Researcher: The target is cytochrome c553 from Pseudomonadota, possibly a single domain of it: MNTLRIASLAAAGLMTAPFAAAQDSAAGESVYQSVCKNCHGPTAKGMASFPKLIGQGPEYLSERLTAYRAKQPVGPNSALMYPIAGKLSDADIENVVAYITTELE

The starting nanobody, numbered sequentially along the chain, is: EVQLAESGGGLVEPGGSLRLSCAASGRTDGIYAMGWGRQAPGKQRELVATILSDGTKNYVDSVKGRFTISRDNAKNTVYLQMNSLKPEDTAVYYCNAFYFPGRLGVLLSWGQGTQVTVSS

Structure prediction before any mutation:
Amino acid sequence: MNTLRIASLAAAGLMTAPFAAAQDSAAGESVYQSVCKNCHGPTAKGMASFPKLIGQGPEYLSERLTAYRAKQPVGPNSALMYPIAGKLSDADIENVVAYITTELE
Amino acid sequence: EVQLAESGGGLVEPGGSLRLSCAASGRTDGIYAMGWGRQAPGKQRELVATILSDGTKNYVDSVKGRFTISRDNAKNTVYLQMNSLKPEDTAVYYCNAFYFPGRLGVLLSWGQGTQVTVSS
Repeated sequence: MNTLRIASLAAAGLMTAPFAAAQDSAAGESVYQSVCKNCHGPTAKGMASFPKLIGQGPEYLSERLTAYRAKQPVGPNSALMYPIAGKLSDADIENVVAYITTELE
Repeated sequence: EVQLAESGGGLVEPGGSLRLSCAASGRTDGIYAMGWGRQAPGKQRELVATILSDGTKNYVDSVKGRFTISRDNAKNTVYLQMNSLKPEDTAVYYCNAFYFPGRLGVLLSWGQGTQVTVSS
């Protein structure tokens, strides 16, 4: 009556699978609160010269931050973002974009 | 933290000139950009001119060719030369500073403002 079938669970073959890089909106919150909030607002609604970030698609936000790291002008006041974006890793960008687009709406 | 002190506002006729000054004090070593914003009655505050530590300058379209931003790095002081002033330039002008308080984070500080009035 015993558990003869259990060894087939051999999940050991799965425990070495590296996780693909994934968005982490909790880490993104930390980036947003320290880097973005003081200009774009606590809920990313922006202000006159600092555009709102809510309501943008994740591809839009990622492309803008990547462009700023490359010092490419993509709109008014782009140069203010160059030193900021230059401090962001690829993971920081993925995480903050996830935070903005999922947690801030 | 950074403290900002503006001066140079006043009443001027259309076509006249003013020069605004703003001195930064406190923890100024992380400042990477300084500049000016303005808020006209009934409007939101807008950036007017910004100068980065590498010398890059940006202006809002409505002041290009009339306003010039400059900086004295030794004094942590930024200037806004405003020429050919128009009634629509009437606003409270606020100095600002963008700075890194440490390895992480970005802060934006504003001064208390100086009134510029352009009126005949």

All structures and binding outcomes here are computed, not measured.

The first candidate changes binder tyrosine 32 to valine and phenylalanine 100 to tyrosine. Tyr32, in CDR1, hydrogen-bonds to the target's Leu80 backbone and rests against Pro83 and Ile84. Phe100, in CDR3, meets target Pro83 and Lys87. Is this variant worth pursuing?

Modeller: No, it is predicted to bind far worse, with no reliable placement on the target. Valine lacks tyrosine's reach and hydroxyl, but either substitution could be responsible.

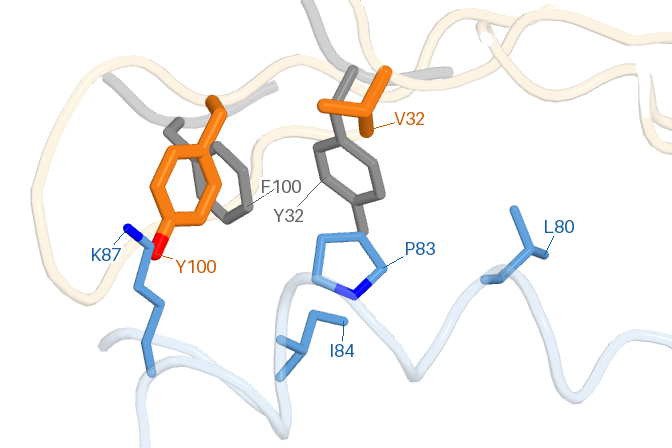
Binder substitutions Tyr32 to valine and Phe100 to tyrosine near target Leu80, Pro83, Ile84 and Lys87, with old side chains gray, new ones orange and target residues blue. Throughout, dashed lines are the polar contacts of just the one model drawn; the text follows the consensus of the predictions, so the two can differ.

Researcher: Next are tyrosine 32 to leucine and phenylalanine 98 to valine. Phe98, in CDR3, contacts target Cys39, Phe50 and Leu80. Do they compromise binding relative to the incumbent, our best design so far?

Modeller: Yes, severely in the prediction, and no convincing complex forms. Removing both rings may leave hydrophobic target surface poorly covered.

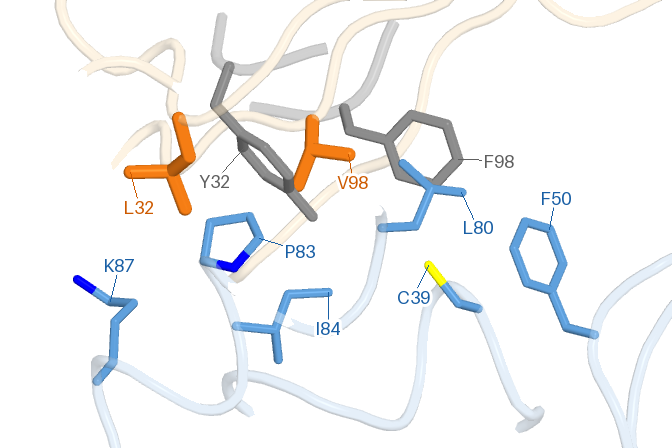
Tyr32 to leucine and Phe98 to valine, with target Cys39, Phe50, Leu80 and Pro83.

Researcher: Take leucine 52 to tryptophan and phenylalanine 100 to histidine. Leu52, in CDR2, lies against target Ala79 and Pro83, and Phe100 shares Pro83. Does this candidate hold on more tightly?

Modeller: Seemingly not; its modelled grip loosens and its position is uncertain. Tryptophan may be too bulky, or histidine too polar.

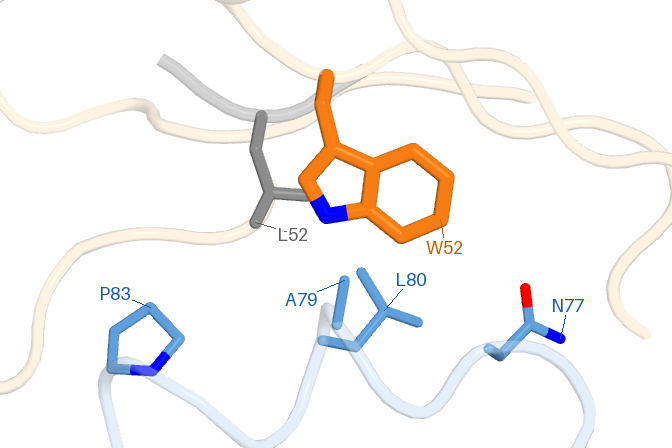
Leu52 to tryptophan, beside target Asn77, Ala79, Leu80 and Pro83.

Researcher: Should I expect a boost from tyrosine 32 to leucine with leucine 52 to phenylalanine? Both original residues touch target Pro83.

Modeller: No, expect a steep decline, with no dependable binding geometry. Every candidate lacking Tyr32 has fared very badly, which suggests it matters, though it never changes alone.

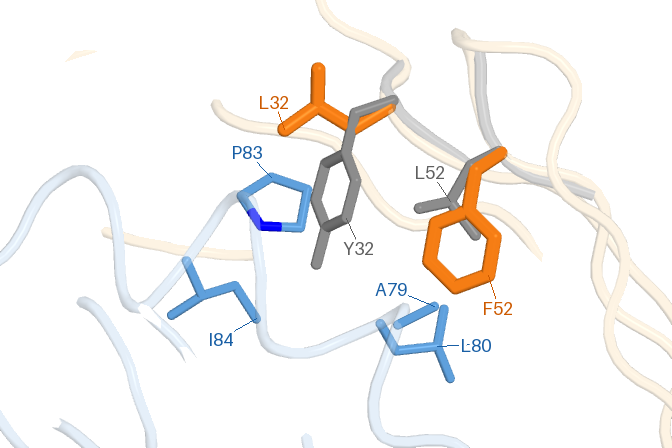
Tyr32 to leucine and Leu52 to phenylalanine, overlaid on the earlier design's pose near target Ala79, Leu80, Pro83 and Ile84.

Researcher: Now leucine 52 to phenylalanine comes with valine 106 to leucine. Val106, in CDR3, contacts target Val35 and Ile84, while its backbone hydrogen-bonds to target Ser34 and Asn38. Is this worth pursuing?

Modeller: No, predicted binding is worse. Leu106 keeps only Ile84, without the hydrogen bonds, and Phe52 trades Pro83 for Leu80. Binder Tyr32 shifts its hydrogen bond to target Ala79 and loses Ile84, while binder Thr50 leaves Leu80. The larger side chains may unseat the nanobody.

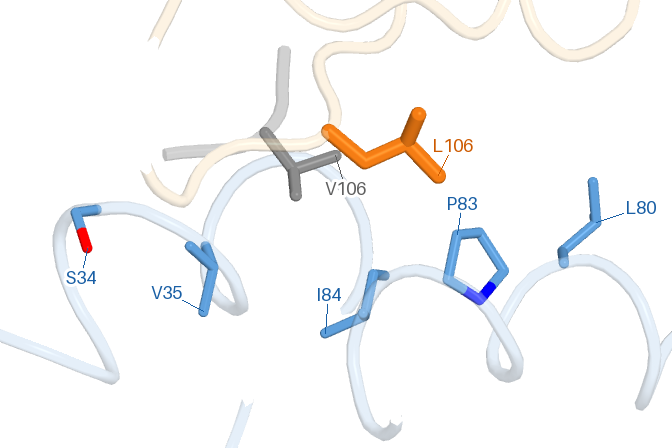
Val106 to leucine, among target Ser34, Val35, Leu80, Pro83 and Ile84.

Researcher: Binder Leu108, in CDR3, sits against target Cys39 and Phe50. Does leucine 108 to aspartate compromise binding?

Modeller: Yes, the predicted loss is large, and no trustworthy pose remains. Burying a carboxylate against these nonpolar residues would probably cost it water without supplying a partner.

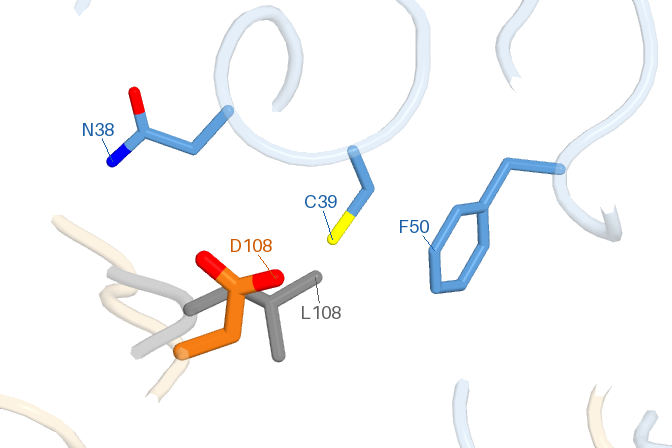
Leu108 to aspartate, near target Asn38, Cys39 and Phe50.

Researcher: At that same Cys39 and Phe50 contact, does leucine 108 to serine give a tighter hold?

Modeller: Seemingly not; the computed grip is far looser and the placement unresolved. Serine is neutral, so losing leucine's hydrophobic bulk appears damaging even without a charge.

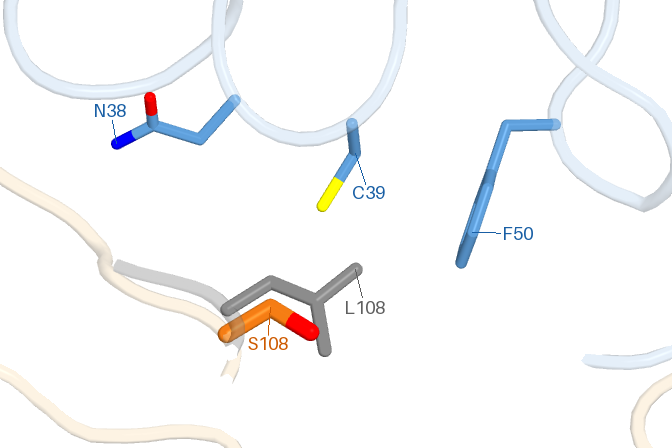
Leu108 to serine, near target Asn38, Cys39 and Phe50.

Researcher: Consider alanine 33 to valine with leucine 52 to methionine. Ala33, in CDR1, only grazes target Leu80, and Leu52 covers Ala79 and Pro83. Should I expect a boost?

Modeller: No, expect a decline. Val33 does settle against Leu80, Met52 keeps leucine's partners, and binder Asn58 gains a hydrogen bond to target Asn77. However, Tyr32 loses its bond to the Leu80 backbone, which may outweigh those gains.

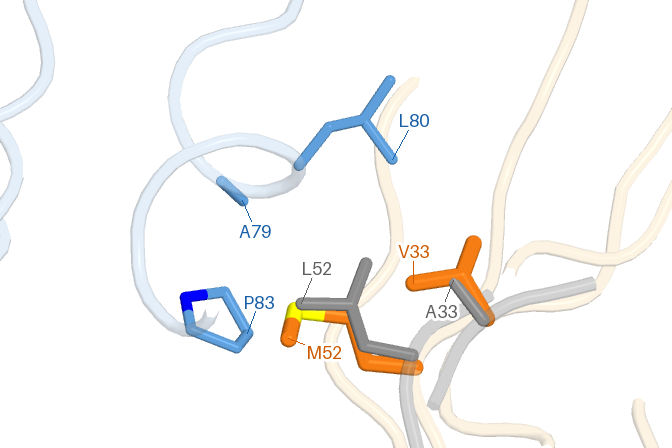
Ala33 to valine and Leu52 to methionine, with target Ala79, Leu80 and Pro83.

Researcher: Binder Leu107, in CDR3, just brushes target Asn38. Is leucine 107 to histidine worth pursuing?

Modeller: Not for binding; the prediction is about unchanged, so the incumbent stays. Histidine also only skims Asn38, suggesting a peripheral position that tolerates different chemistry.

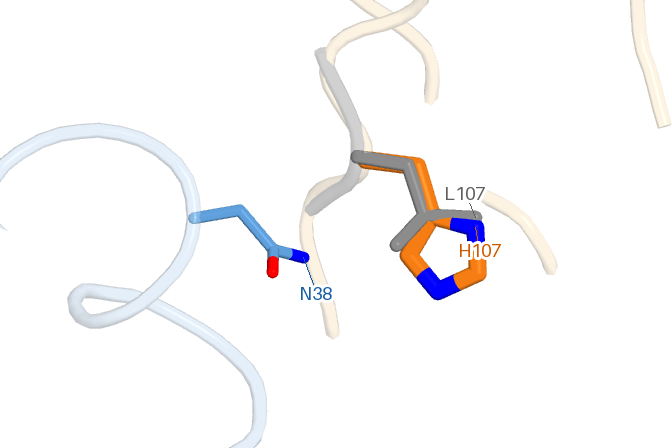
Leu107 to histidine, beside target Asn38.

Researcher: Does leucine 52 to serine, alone at the target's Ala79 and Pro83, compromise binding?

Modeller: Yes, modelled binding weakens. Serine hardly reaches Ala79 and loses Pro83. As a lone substitution, it suggests that leucine's nonpolar reach contributes here.

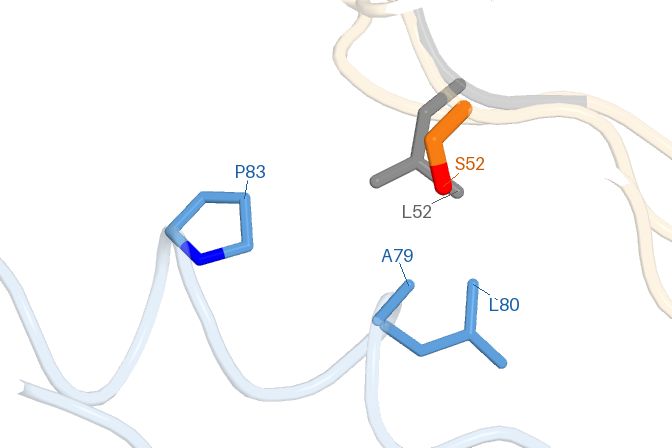
Leu52 to serine, near target Ala79, Leu80 and Pro83.

Researcher: Returning to the residue against target Cys39 and Phe50, does leucine 108 to threonine hold on more tightly?

Modeller: Seemingly not; the predicted grip loosens, though less than with serine or aspartate. Threonine lightly touches target Asn38 and Cys39 and misses Phe50. Its methyl group may recover a little of leucine's hydrophobic contribution.

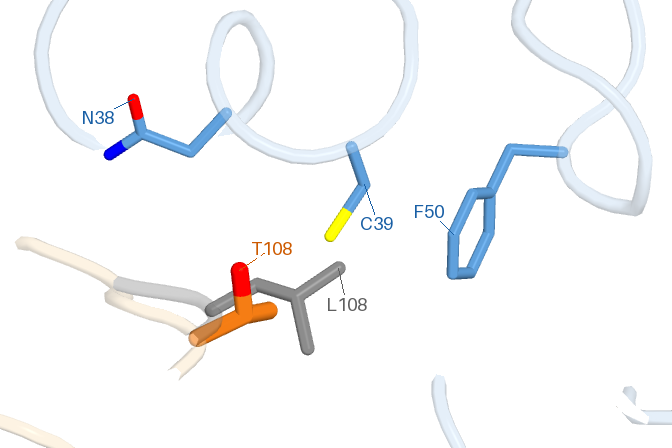
Leu108 to threonine, near target Asn38, Cys39 and Phe50.

Researcher: Should I expect a boost from valine 106 to alanine, where valine touches target Val35 and Ile84 and bonds through its backbone to Ser34 and Asn38?

Modeller: No, expect a decline, although alanine keeps all those partners. Binder Tyr32 swaps its packing from target Ile84 to Leu80, and binder Thr50 loses Leu80. The smaller side chain may fill the space less well, but the contacts don't settle it.

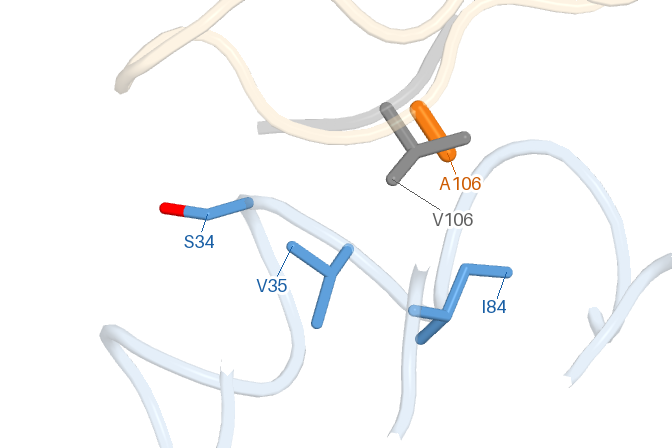
Val106 to alanine, with target Ser34, Val35 and Ile84.

Researcher: Binder Pro101, in CDR3, has no consistent contact with the target. Is proline 101 to leucine worth pursuing?

Modeller: Yes, it is predicted to bind better and becomes the incumbent. Leu101 makes no lasting contact either, but binder Leu104 now rests against target Lys87. Removing proline's backbone constraint may let the loop settle differently.

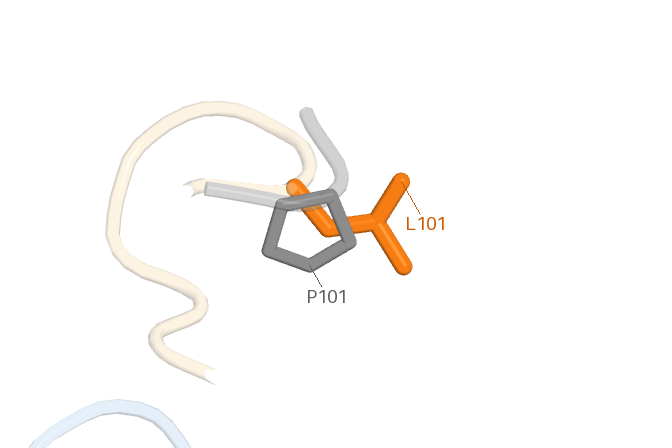
Pro101 to leucine, with no target residue close enough to draw.

Researcher: On that background come asparagine 58 to leucine and valine 106 to glutamine. Asn58, in CDR2, grazes target Asn77 and Ala79, while Val106 has its usual partners, Ser34, Val35, Asn38 and Ile84. Do they compromise binding?

Modeller: No, the prediction improves, and both are carried forward. Leu58 nestles against target Ala79 and Leu80, Gln106 keeps valine's contacts and backbone bonds, and binder Leu104 gains a backbone hydrogen bond to Ser34. Meanwhile Tyr32 loses Ile84, Thr50 loses Leu80 and Leu52 loses Pro83. Leucine plausibly suits that nonpolar patch, but neither substitution can be credited alone.

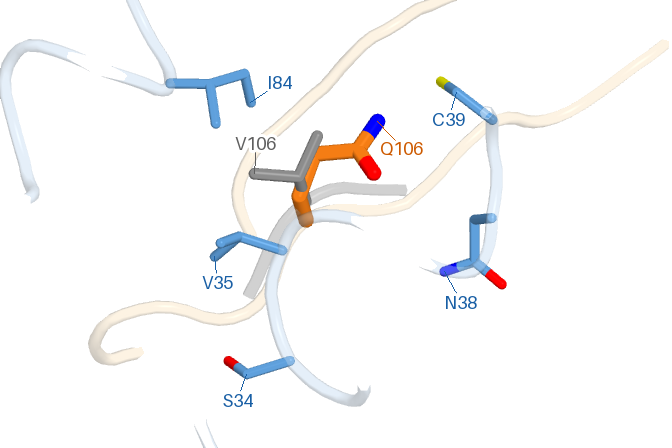
Val106 to glutamine, among target Ser34, Val35, Asn38, Cys39 and Ile84.

Researcher: In this incumbent, Leu52 contacts target Ala79 and Leu108 contacts target Phe50. Does leucine 52 to glutamine with leucine 108 to aspartate tighten the hold?

Modeller: Seemingly not; the modelled grip is much weaker, with no credible docking. Both hydrophobic contacts turn polar, and Asp108 alone was already very damaging, so it may suffice to explain this.

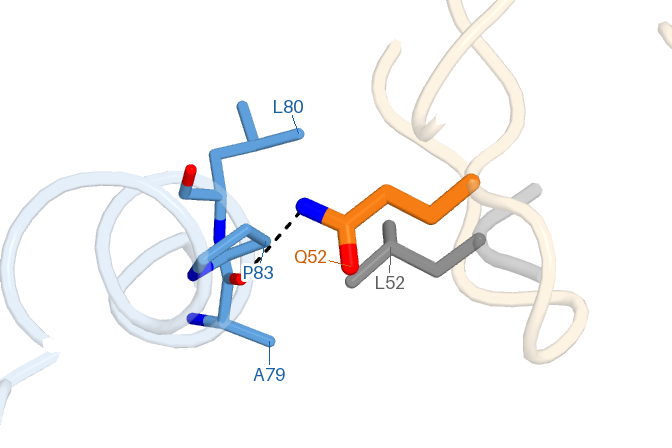
Leu52 to glutamine, near target Ala79, Leu80 and Pro83.

Researcher: Binder Gly105, in CDR3, makes glancing contact with target Ser34. Should I expect a boost from glycine 105 to asparagine?

Modeller: No, expect essentially no change, and the incumbent stays. Asparagine merely brushes target Ser34 and Val35, so there seems to be room for a side chain but little for it to grip.

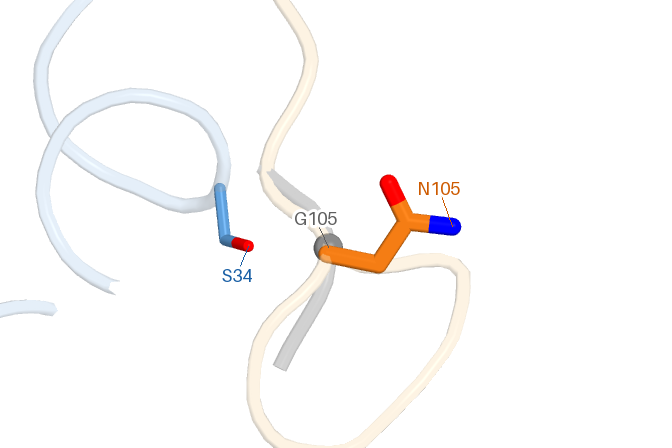
Gly105 to asparagine, beside target Ser34.

Researcher: What about alanine 33 to lysine with leucine 108 to phenylalanine? Ala33 skims target Leu80, and Leu108 leans on target Phe50. Is the pair worth pursuing?

Modeller: No, computed binding is far worse and the pose unreliable. Lysine may bring a long, charged chain against Leu80, or phenylalanine may crowd Phe50. The pair can't tell us whether a ring at 108 is tolerated.

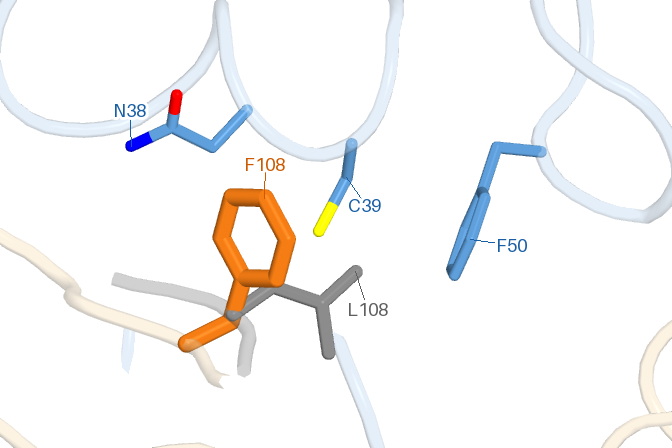
Leu108 to phenylalanine, overlaid on the earlier design's pose near target Asn38, Cys39 and Phe50.

Researcher: Gln106 touches target Val35 and Ile84, with backbone bonds to Ser34 and Asn38. Does glutamine 106 to glutamate compromise binding?

Modeller: Yes, heavily in the prediction. Glutamate keeps those contacts, and only the bond from binder Leu104 to Ser34 disappears. Since the shapes are nearly identical, the likely cost is a negative charge beside hydrophobic Val35 and Ile84.

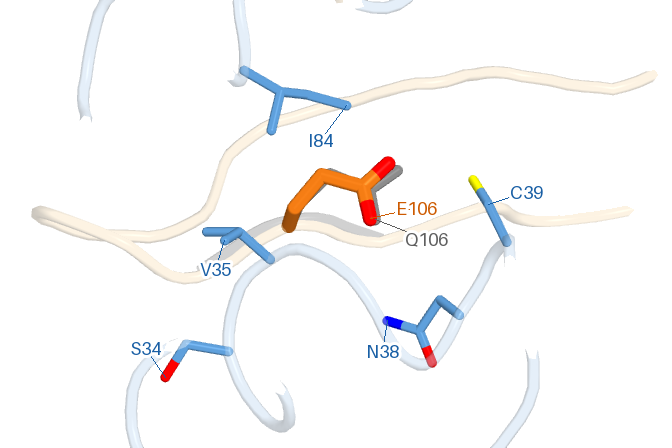
Gln106 to glutamate, among target Ser34, Val35, Asn38, Cys39 and Ile84.

Researcher: Take phenylalanine 98 to tyrosine with leucine 107 to phenylalanine. Phe98 meets target Cys39, Phe50 and Leu80, while Leu107 grazes Asn38. Does this candidate hold on more tightly?

Modeller: Seemingly yes; predicted binding improves and both are kept. Tyr98 retains the same partners, and Phe107 still only brushes Asn38. Binder Leu108 regains target Cys39, while binder Leu104 loses target Val35 and its bond to Ser34. Closer seating around Cys39 may help, but the contacts don't clearly explain the gain or assign it to either substitution.

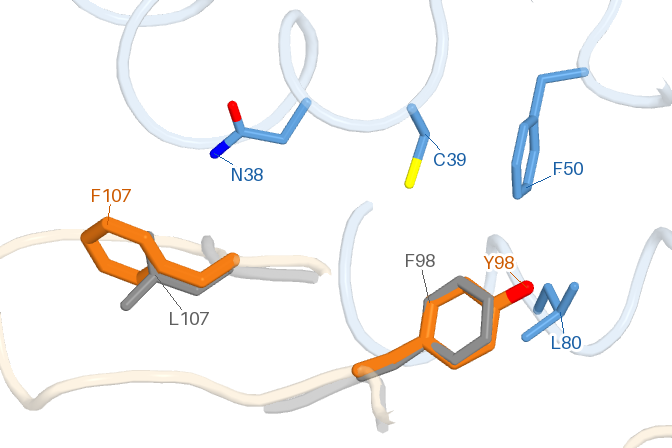
Phe98 to tyrosine and Leu107 to phenylalanine, with target Asn38, Cys39, Phe50 and Leu80.

Researcher: Which design is best overall?

Modeller: That last candidate, which carries Leu58, Tyr98, Leu101, Gln106 and Phe107. It has a confidently modelled interface and is predicted to bind far better than the start.

Its sequence is: EVQLAESGGGLVEPGGSLRLSCAASGRTDGIYAMGWGRQAPGKQRELVATILSDGTKLYVDSVKGRFTISRDNAKNTVYLQMNSLKPEDTAVYYCNAYYFLGRLGQFLSWGQGTQVTVSS

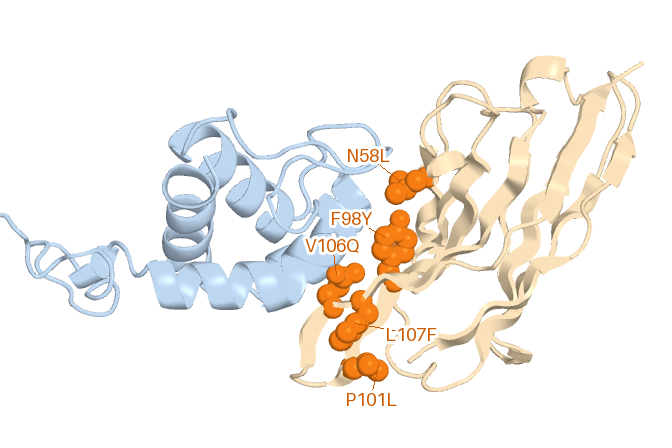
The final complex, with the target pale blue, the binder pale orange and side chains that differ from the start as orange spheres.

Researcher: What does this target want from a binder?

Modeller: The predictions favor hydrophobic cover, held in place by backbone hydrogen bonds. Target Cys39 and Phe50 take leucine at binder 108 and an aromatic ring at 98, which also reaches Leu80. Binder framework Leu47 adds contact with Phe50 and a backbone bond to target Ser49.

Along the target helix from Ala79 to Lys87, the favored design has leucines at 52 and 58 against Ala79, Tyr32 against Pro83, and Phe100 across Pro83, Ile84 and Lys87. Evidence for the rings at 32, 98 and 100 comes only from paired substitutions.

Binder 106 bonds through its backbone to target Ser34 and Asn38. Valine or neutral glutamine serves there, the latter alongside Leu58. Leucine is favored over proline at 101, apparently through the loop's shape, while 105 and 107 look tolerant.

The predictions argue against negative charge at 106 or 108, small polar residues at 52 or 108, and alanine at 106. Extra bulk at 52 or 33 also fares poorly, though always in company with another substitution.